# Shaping a minibinder against ribosomal-protein-alanine N-acetyltransferase

The target is a ribosomal-protein-alanine N-acetyltransferase from Hyphomicrobiales. Its site spans several strands and the neighboring loops and helices, mixing charged side chains with nonpolar patches and exposed backbone.

Target sequence: MIPRIEITLREATSEDSPILARIHADAFRHAWTDGDFASFLSQNGVKALLAFHAGRVTRRAPAGFILYRQAADDSEVLTLAVLNSYRRRGIAQRLVEETMRRLYHERVATLHLEVEAGNAAAVSLYRKLGFEEVGKRPAYYARDDQTRLPALVMRRDLI

Starting minibinder, 84 residues: MLEVKEISEESANLFKEKYPQADQWEDNYFLTFTPAPPGNALAGGGDELLLYKYKGKYRFRLSIISKDKEIAKEMIKIYEEITK

The predicted pose of the binder on its target:
Amino acid sequence: MIPRIEITLREATSEDSPILARIHADAFRHAWTDGDFASFLSQNGVKALLAFHAGRVTRRAPAGFILYRQAADDSEVLTLAVLNSYRRRGIAQRLVEETMRRLYHERVATLHLEVEAGNAAAVSLYRKLGFEEVGKRPAYYARDDQTRLPALVMRRDLI
Amino acid sequence: MLEVKEISEESANLFKEKYPQADQWEDNYFLTFTPAPPGNALAGGGDELLLYKYKGKYRFRLSIISKDKEIAKEMIKIYEEITK
């Protein structure tokens, strides 16, 4: 087992939206704004978990987050991002595991997500966590100058 | 907006017939309106309708993430047609 850095998780609130937006911008070219995150977090069924690294020189540093929502017995990851400097430290695994635990306790049956097909590390992580591939979306044809890479749709049966 | 409903095989076949442009993976069918944004994020979502099976039953799933009201109206109309 590879040693992990000390990571703590807590629920995020709309007051954390600027932090979520900054982490999201590290991962996405067209990232959501802090206003977008605040709007999502105001909706029923939408929740976020924020991960912190225990810093020795400064206060705890934000490292990653997951934003998810549930409706009836279904759920989905809206976004999951870990700062590049904190990758490969088990943070994404911790965030997804805690999300699944919370959804299971609320009797949610399924959790869906999308991930770029070429992101082998992320795909491997989701398979390890019991997600199965349930769809493959091809590269989006750009009629308007946008190009998208192929994505996998994955599902975890929680019950 | 996230909605899911169990549907009949007849309704599942209606979706497949009316939307042959839907992408297929085994017994799952996707009609995507706004793809997930590109990047090195570990996960993201788009605006889509998904037909899939769960424990042998067909389900139809509506996921709307974007703020595009015209796309949302179109997607909701389809969802209601298939799940009625």

All structures here are computed, so every effect on binding is a prediction rather than a measurement. Each trial changes the binder and is compared with the reference, the best design up to that point.

## The binder's second and sixth strands

Does D23R weaken or strengthen predicted binding? Neither; it holds about steady, and the reference stays. In the binder's second strand, aspartate and arginine both rest against target Pro138. Tolerance of a reversed charge suggests that charge matters little here in this pose.

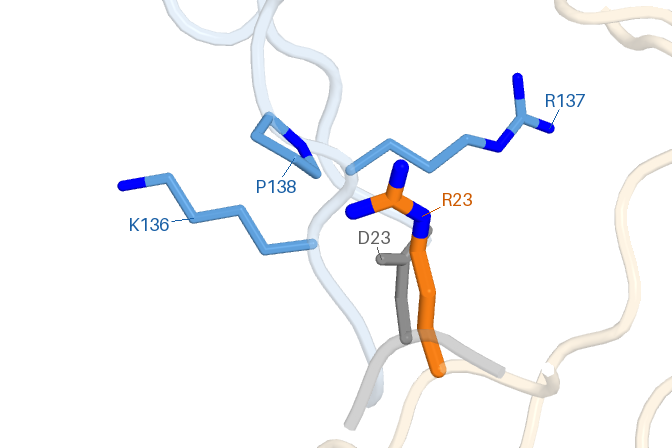
D23R near target Lys136, Arg137 and Pro138, with the old side chain gray, the new one orange and target residues blue. The close-ups each come from a single predicted structure, whose polar contacts are dashed; the text goes by what most predictions agree on, which may be fewer bonds.

What is the verdict on R61Q: tighter, looser or the same? Far looser, by prediction. Binder Arg61, in the sixth strand, forms salt bridges with target Asp74 and Glu76 and lies against His112. Neutral glutamine cannot balance that acidic pair, a likely reason for the loss, although the variant's placement is too uncertain to describe its contacts.

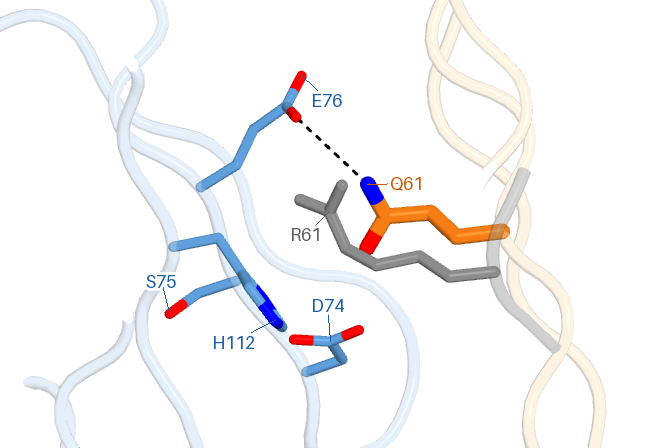
R61Q near target Asp74, Glu76 and His112.

What happens to modeled binding with W25V? It improves greatly, and this variant becomes the reference. In the second strand, tryptophan covers target Val134, Gly135 and Lys136, whereas valine meets Glu133 and Val134. Binder Asp23 gains a hydrogen bond to the target's Lys136 backbone and binder Thr34 gains one to Arg137, though binder Asn28 loses its bond to Val134. A compact, strand-favoring side chain may let the surrounding residues settle closer.

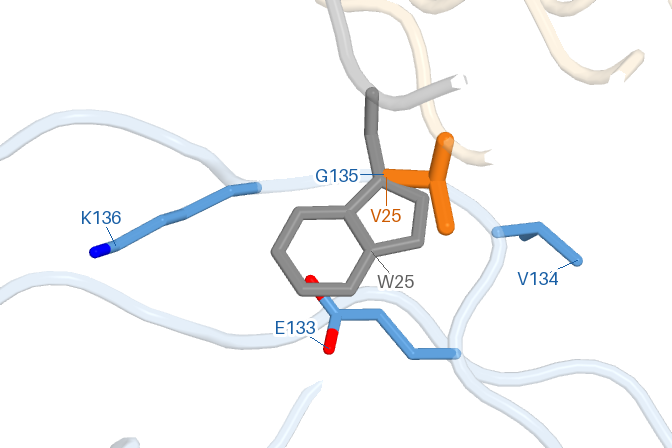
W25V beside target Glu133 through Lys136.

## The middle strands

Is predicted binding enhanced by N28Y? No, it is diminished. Binder Asn28, in the third strand, touches target Val134 and hydrogen-bonds to Arg155. Tyrosine keeps both partners and adds a bond to target His112, but binder Asp23 loses its bond to Lys136 and binder Val25 leaves Glu133. Accommodating the ring may cost more than its new contact returns.

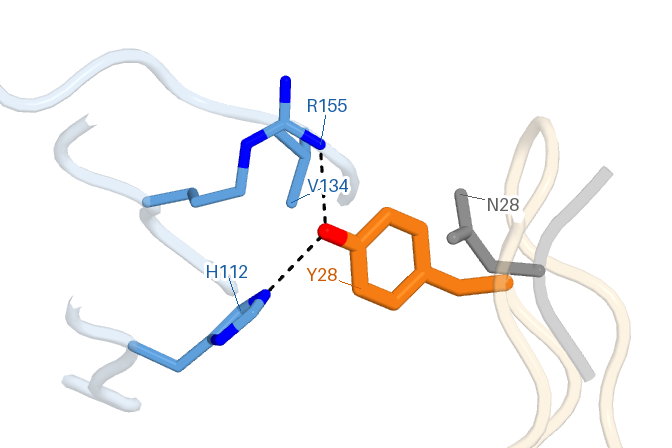
N28Y near target His112, Val134 and Arg155, with the old binder laid onto the new pose.

Does computed binding rise after A43M? No, it falls. Binder Ala43, in the fourth strand, sits against target Leu80 and shares a backbone hydrogen bond with it. Methionine reaches target Phe28 and Trp32 instead, while binder Leu42 takes over the backbone bond and leaves target Ala81 and Val82. The longer side chain seems to displace this closely fitted segment.

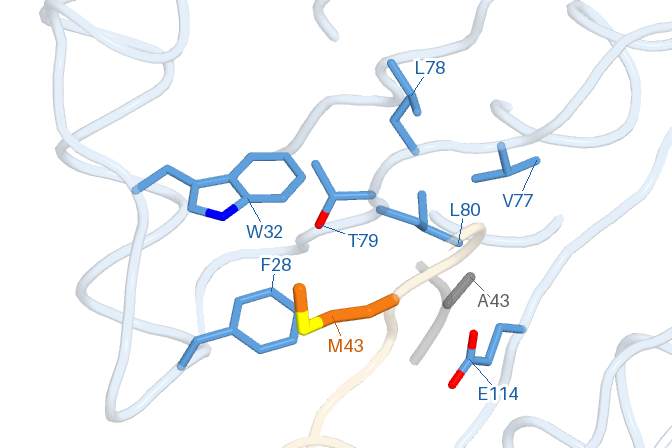
A43M among target Phe28, Trp32 and Leu80.

## The sixth strand and the amino terminus

Does R59G make this a better binder? No, it is predicted to make a far worse one. Binder Arg59, in the sixth strand, forms a salt bridge with target Asp73. Glycine holds no lasting contact, and the binder shifts on the target. Both the missing charge and glycine's flexibility within a strand could contribute.

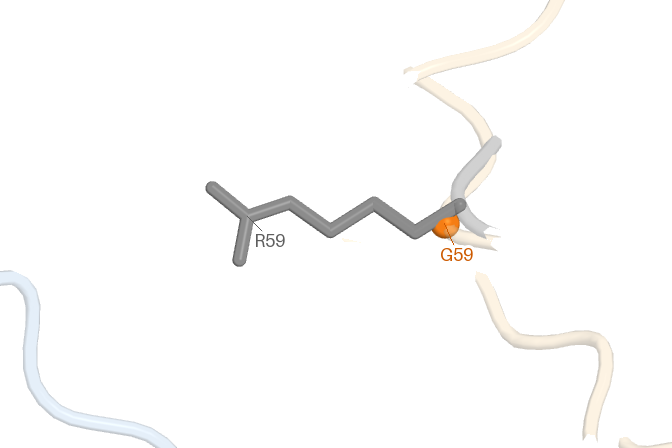
R59G, with the old binder laid onto the new pose and no target residue close enough to draw.

Is M1W expected to weaken or strengthen binding? To weaken it. The binder's first residue hydrogen-bonds to target Arg69 through its backbone with either side chain, so the large ring adds no partner. Elsewhere, binder Pro38 leaves target His30 and binder Leu50 leaves Val134, but the local contacts do not explain the decline.

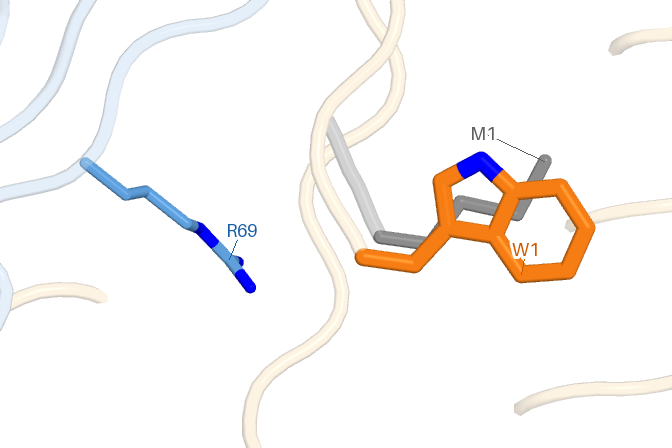
M1W beside target Arg69.

Is modeled binding tighter, looser or the same with L2N? Much looser. Binder Leu2, in the first strand, nestles among target Arg69, Gln70, Ala71, Ser75 and Glu76; asparagine retains only Arg69 and Ala71. Even charged residues offer nonpolar surface along their carbon chains, and a short polar amide probably covers it poorly.

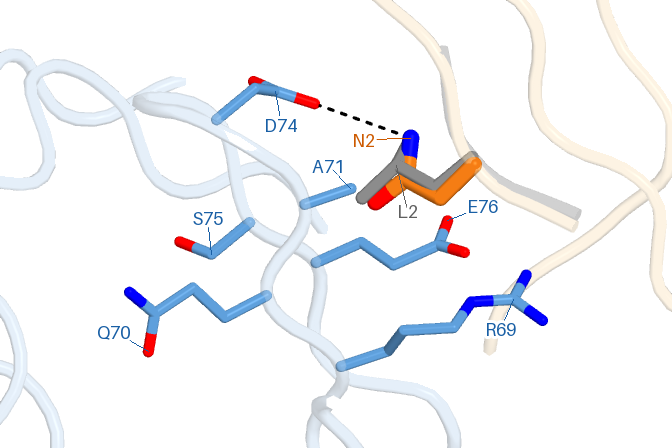
L2N near target Arg69, Ala71 and Glu76.

## The long loop and the strands together

What happens to predicted binding with L2M + P38E? It improves, and both changes enter the reference. Binder Met2 keeps most of leucine's partners, touching target Asp74 in place of Ala71. In the binder's long loop, Pro38 only rests on target His30, whereas glutamate also hydrogen-bonds to it, forms a salt bridge with Arg29 and touches Arg148. A flexible nonpolar chain and an acid near basic residues are both plausible fits, but their contributions cannot be separated.

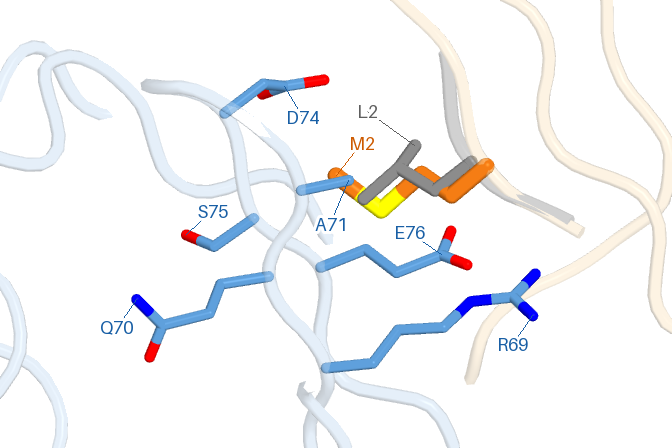
L2M near target Arg69, Asp74 and Glu76.

Does the T34F variant show enhanced binding in the model? No, greatly diminished. Binder Thr34, in the same loop, hydrogen-bonds to target Arg137 through both backbone and side chain. Phenylalanine keeps the backbone bond and reaches target Arg143, but has no hydroxyl. Bonds from binder Thr32 to Arg137 and binder Ala36 to Pro138 also vanish, suggesting that threonine supports a wider polar network.

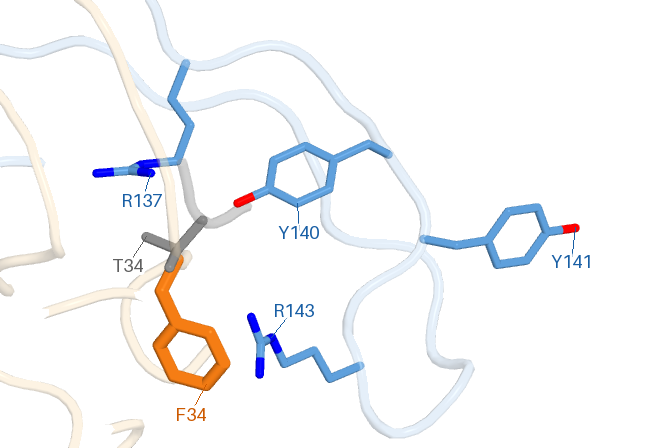
T34F near target Arg137, Tyr140 and Arg143.

Does predicted binding rise after Y52R? No, it falls sharply. Binder Tyr52, in the fifth strand, lies against target His112 and Arg155. Arginine keeps only His112, and the binder moves out of its former position. Replacing an aromatic face with a positive charge beside Arg155 probably exchanges good packing for repulsion.

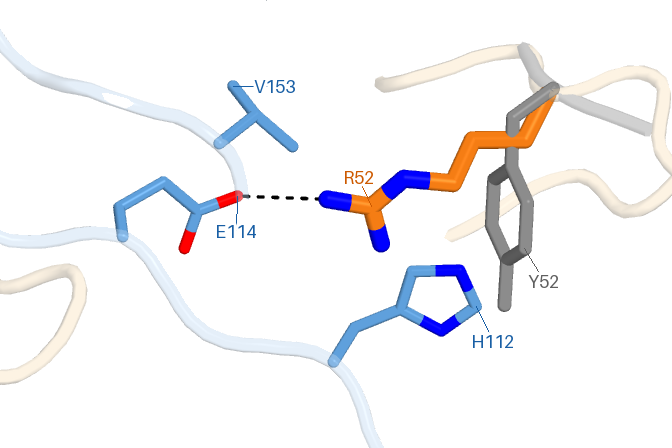
Y52R near target His112, Glu114 and Val153, with the old binder laid onto the new pose.

Does M2L + R61V yield a better binder? No, a far worse one by prediction. Binder Leu2 regains target Ala71 but gives up Asp74 and Ser75. Binder Val61 merely grazes target Asp74, losing arginine's salt bridges to Asp74 and Glu76 and its hydrogen bond to His112. The changes come together, but R61Q makes the lost arginine the likelier cause.

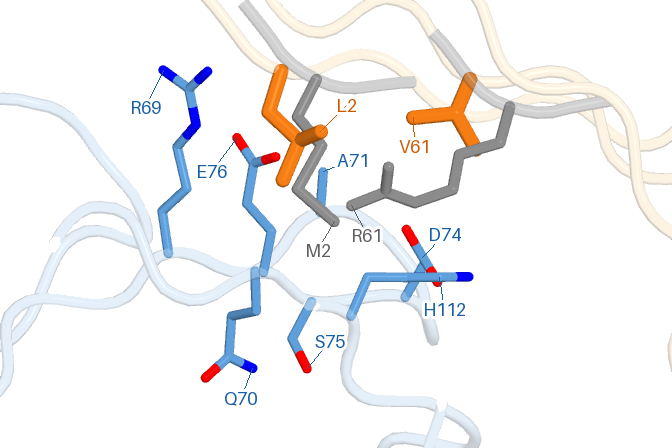
M2L + R61V near target Arg69, Asp74, Glu76 and His112.

Does P35I + Y52Q weaken or strengthen computed binding? It weakens it greatly. At binder loop position 35, isoleucine trades proline's contact with target Tyr140 for Tyr141, Ala142 and Arg148. Binder Gln52 loses target Arg155 and only brushes Asp74 and His112. Losing the ring echoes Y52R, although removing proline's restraint on the loop may also matter.

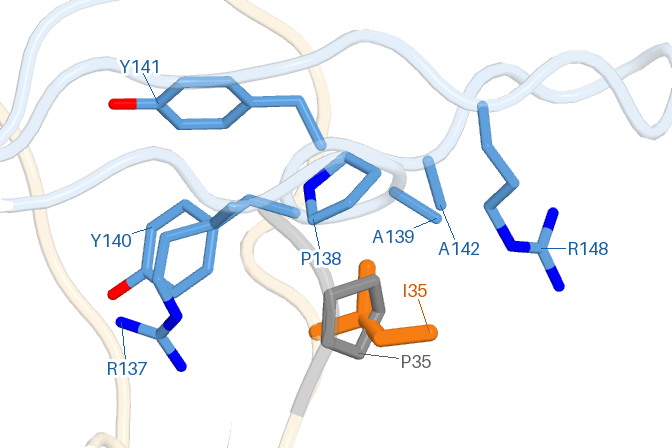
P35I near target Tyr140, Tyr141, Ala142 and Arg148.

## Around the third, fourth and fifth strands

What is the verdict on F30L: tighter, looser or the same? Tighter, by prediction, and the change joins the reference. In the third strand, leucine keeps phenylalanine's contacts with target Gly135, Lys136 and Val153 but releases Arg137. Binder Ala36 gains target Ala151, while some hydrogen bonds disappear, including that from binder Glu38 to His30. The smaller side chain may fit more comfortably, though the contacts alone do not explain the gain.

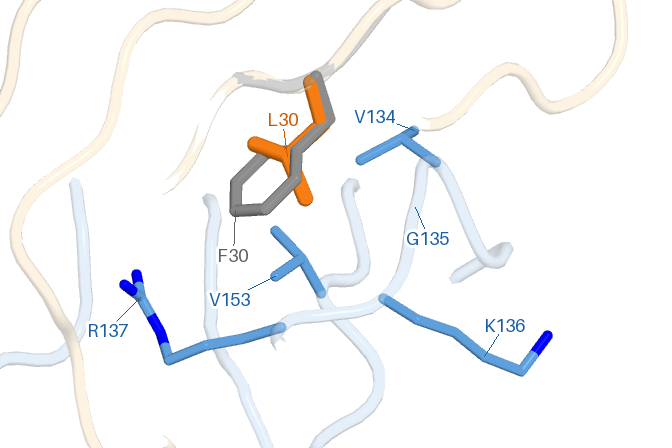
F30L near target Gly135, Lys136, Arg137 and Val153.

What happens to expected binding with E38K + Y52F? It is roughly unchanged, so the reference stays. Binder Glu38 now touches only target Arg148; lysine keeps that contact and adds His30. Binder Phe52 retains target Arg155 but loses His112. Unless the changes offset each other, neither the negative charge nor tyrosine's hydroxyl seems essential.

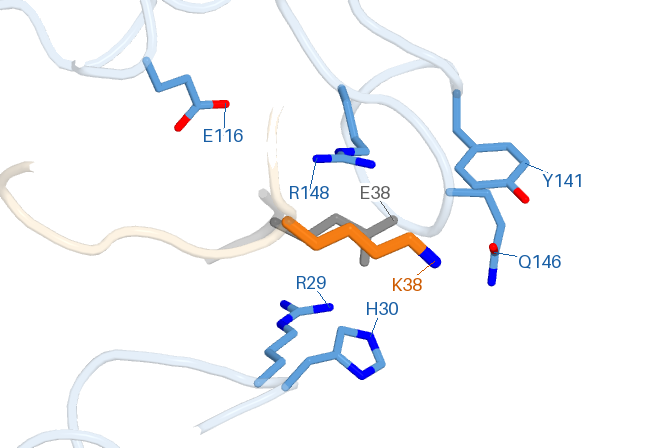
E38K near target Arg29, His30 and Arg148.

Is predicted binding enhanced by A43S + E48S? No, it is diminished. Binder Ser43 gives up alanine's contacts with target Leu80 and Tyr126, touching Leu78 and bonding to the Glu114 backbone instead. In the fifth strand, replacing binder Glu48 removes a like charge near target Glu76 and Glu114, but also a salt bridge to Arg137, which serine scarcely reaches. Either change could account for the decline.

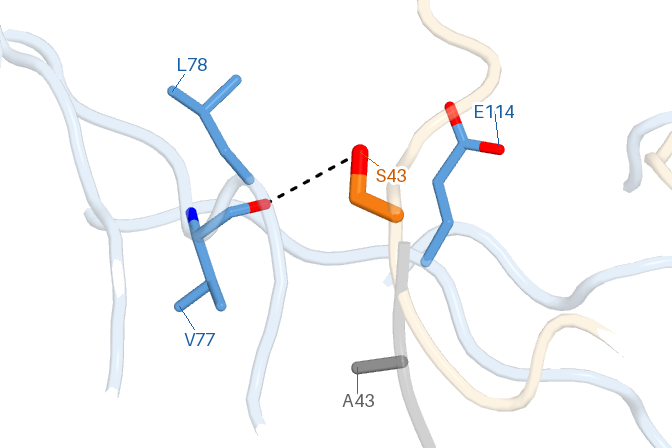
A43S near target Val77, Leu78 and Glu114, with the old binder laid onto the new pose.

Does modeled binding rise after L30W? No, it falls steeply. Tryptophan keeps target Gly135 and Val153 but exchanges Lys136 for His112. Binder Asp23 and Asn28 lose their hydrogen bonds to target Lys136 and Arg155, respectively. Since leucine also outranks phenylalanine, this position appears to have limited room for bulky rings.

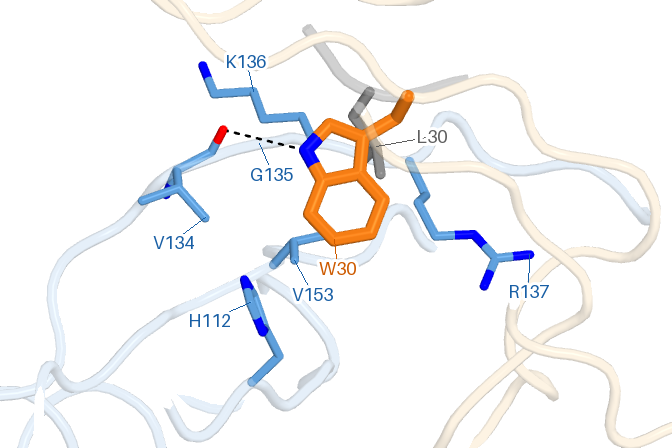
L30W near target His112, Gly135, Lys136 and Val153.

## The whole interface

The best design overall carries L2M + W25V + F30L + P38E. It is predicted to bind far better than the start, and its interface is modeled with confidence.

Final sequence: MMEVKEISEESANLFKEKYPQADQVEDNYLLTFTPAPEGNALAGGGDELLLYKYKGKYRFRLSIISKDKEIAKEMIKIYEEITK

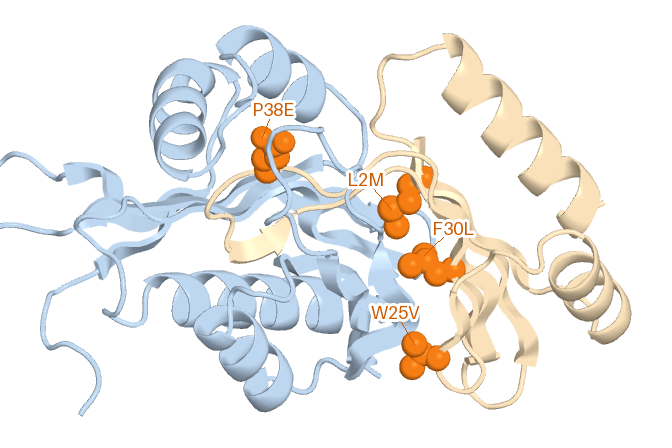
The final complex, with the target pale blue, the binder pale orange and side chains that differ from the start as orange spheres.

The predictions favor arginines at binder positions 59 and 61, facing target Asp73, Asp74 and Glu76. They also favor leucine or methionine at position 2 and, apparently, an aromatic ring at 52 against target Arg155. Along the target strand around Val134 and Gly135, modest nonpolar side chains fare best: valine at binder position 25 and leucine at 30.

Binder Thr34 and Ala43 are worth keeping for their hydrogen bonds to target Arg137 and the Leu80 backbone, while positions 23 and 38 appear tolerant of either charge. The predictions argue against removing the arginines, putting a short polar side chain at 2, lengthening the side chain at 43, or placing large rings at 1, 25, 28, 30 or 34, where added bulk often costs contacts elsewhere.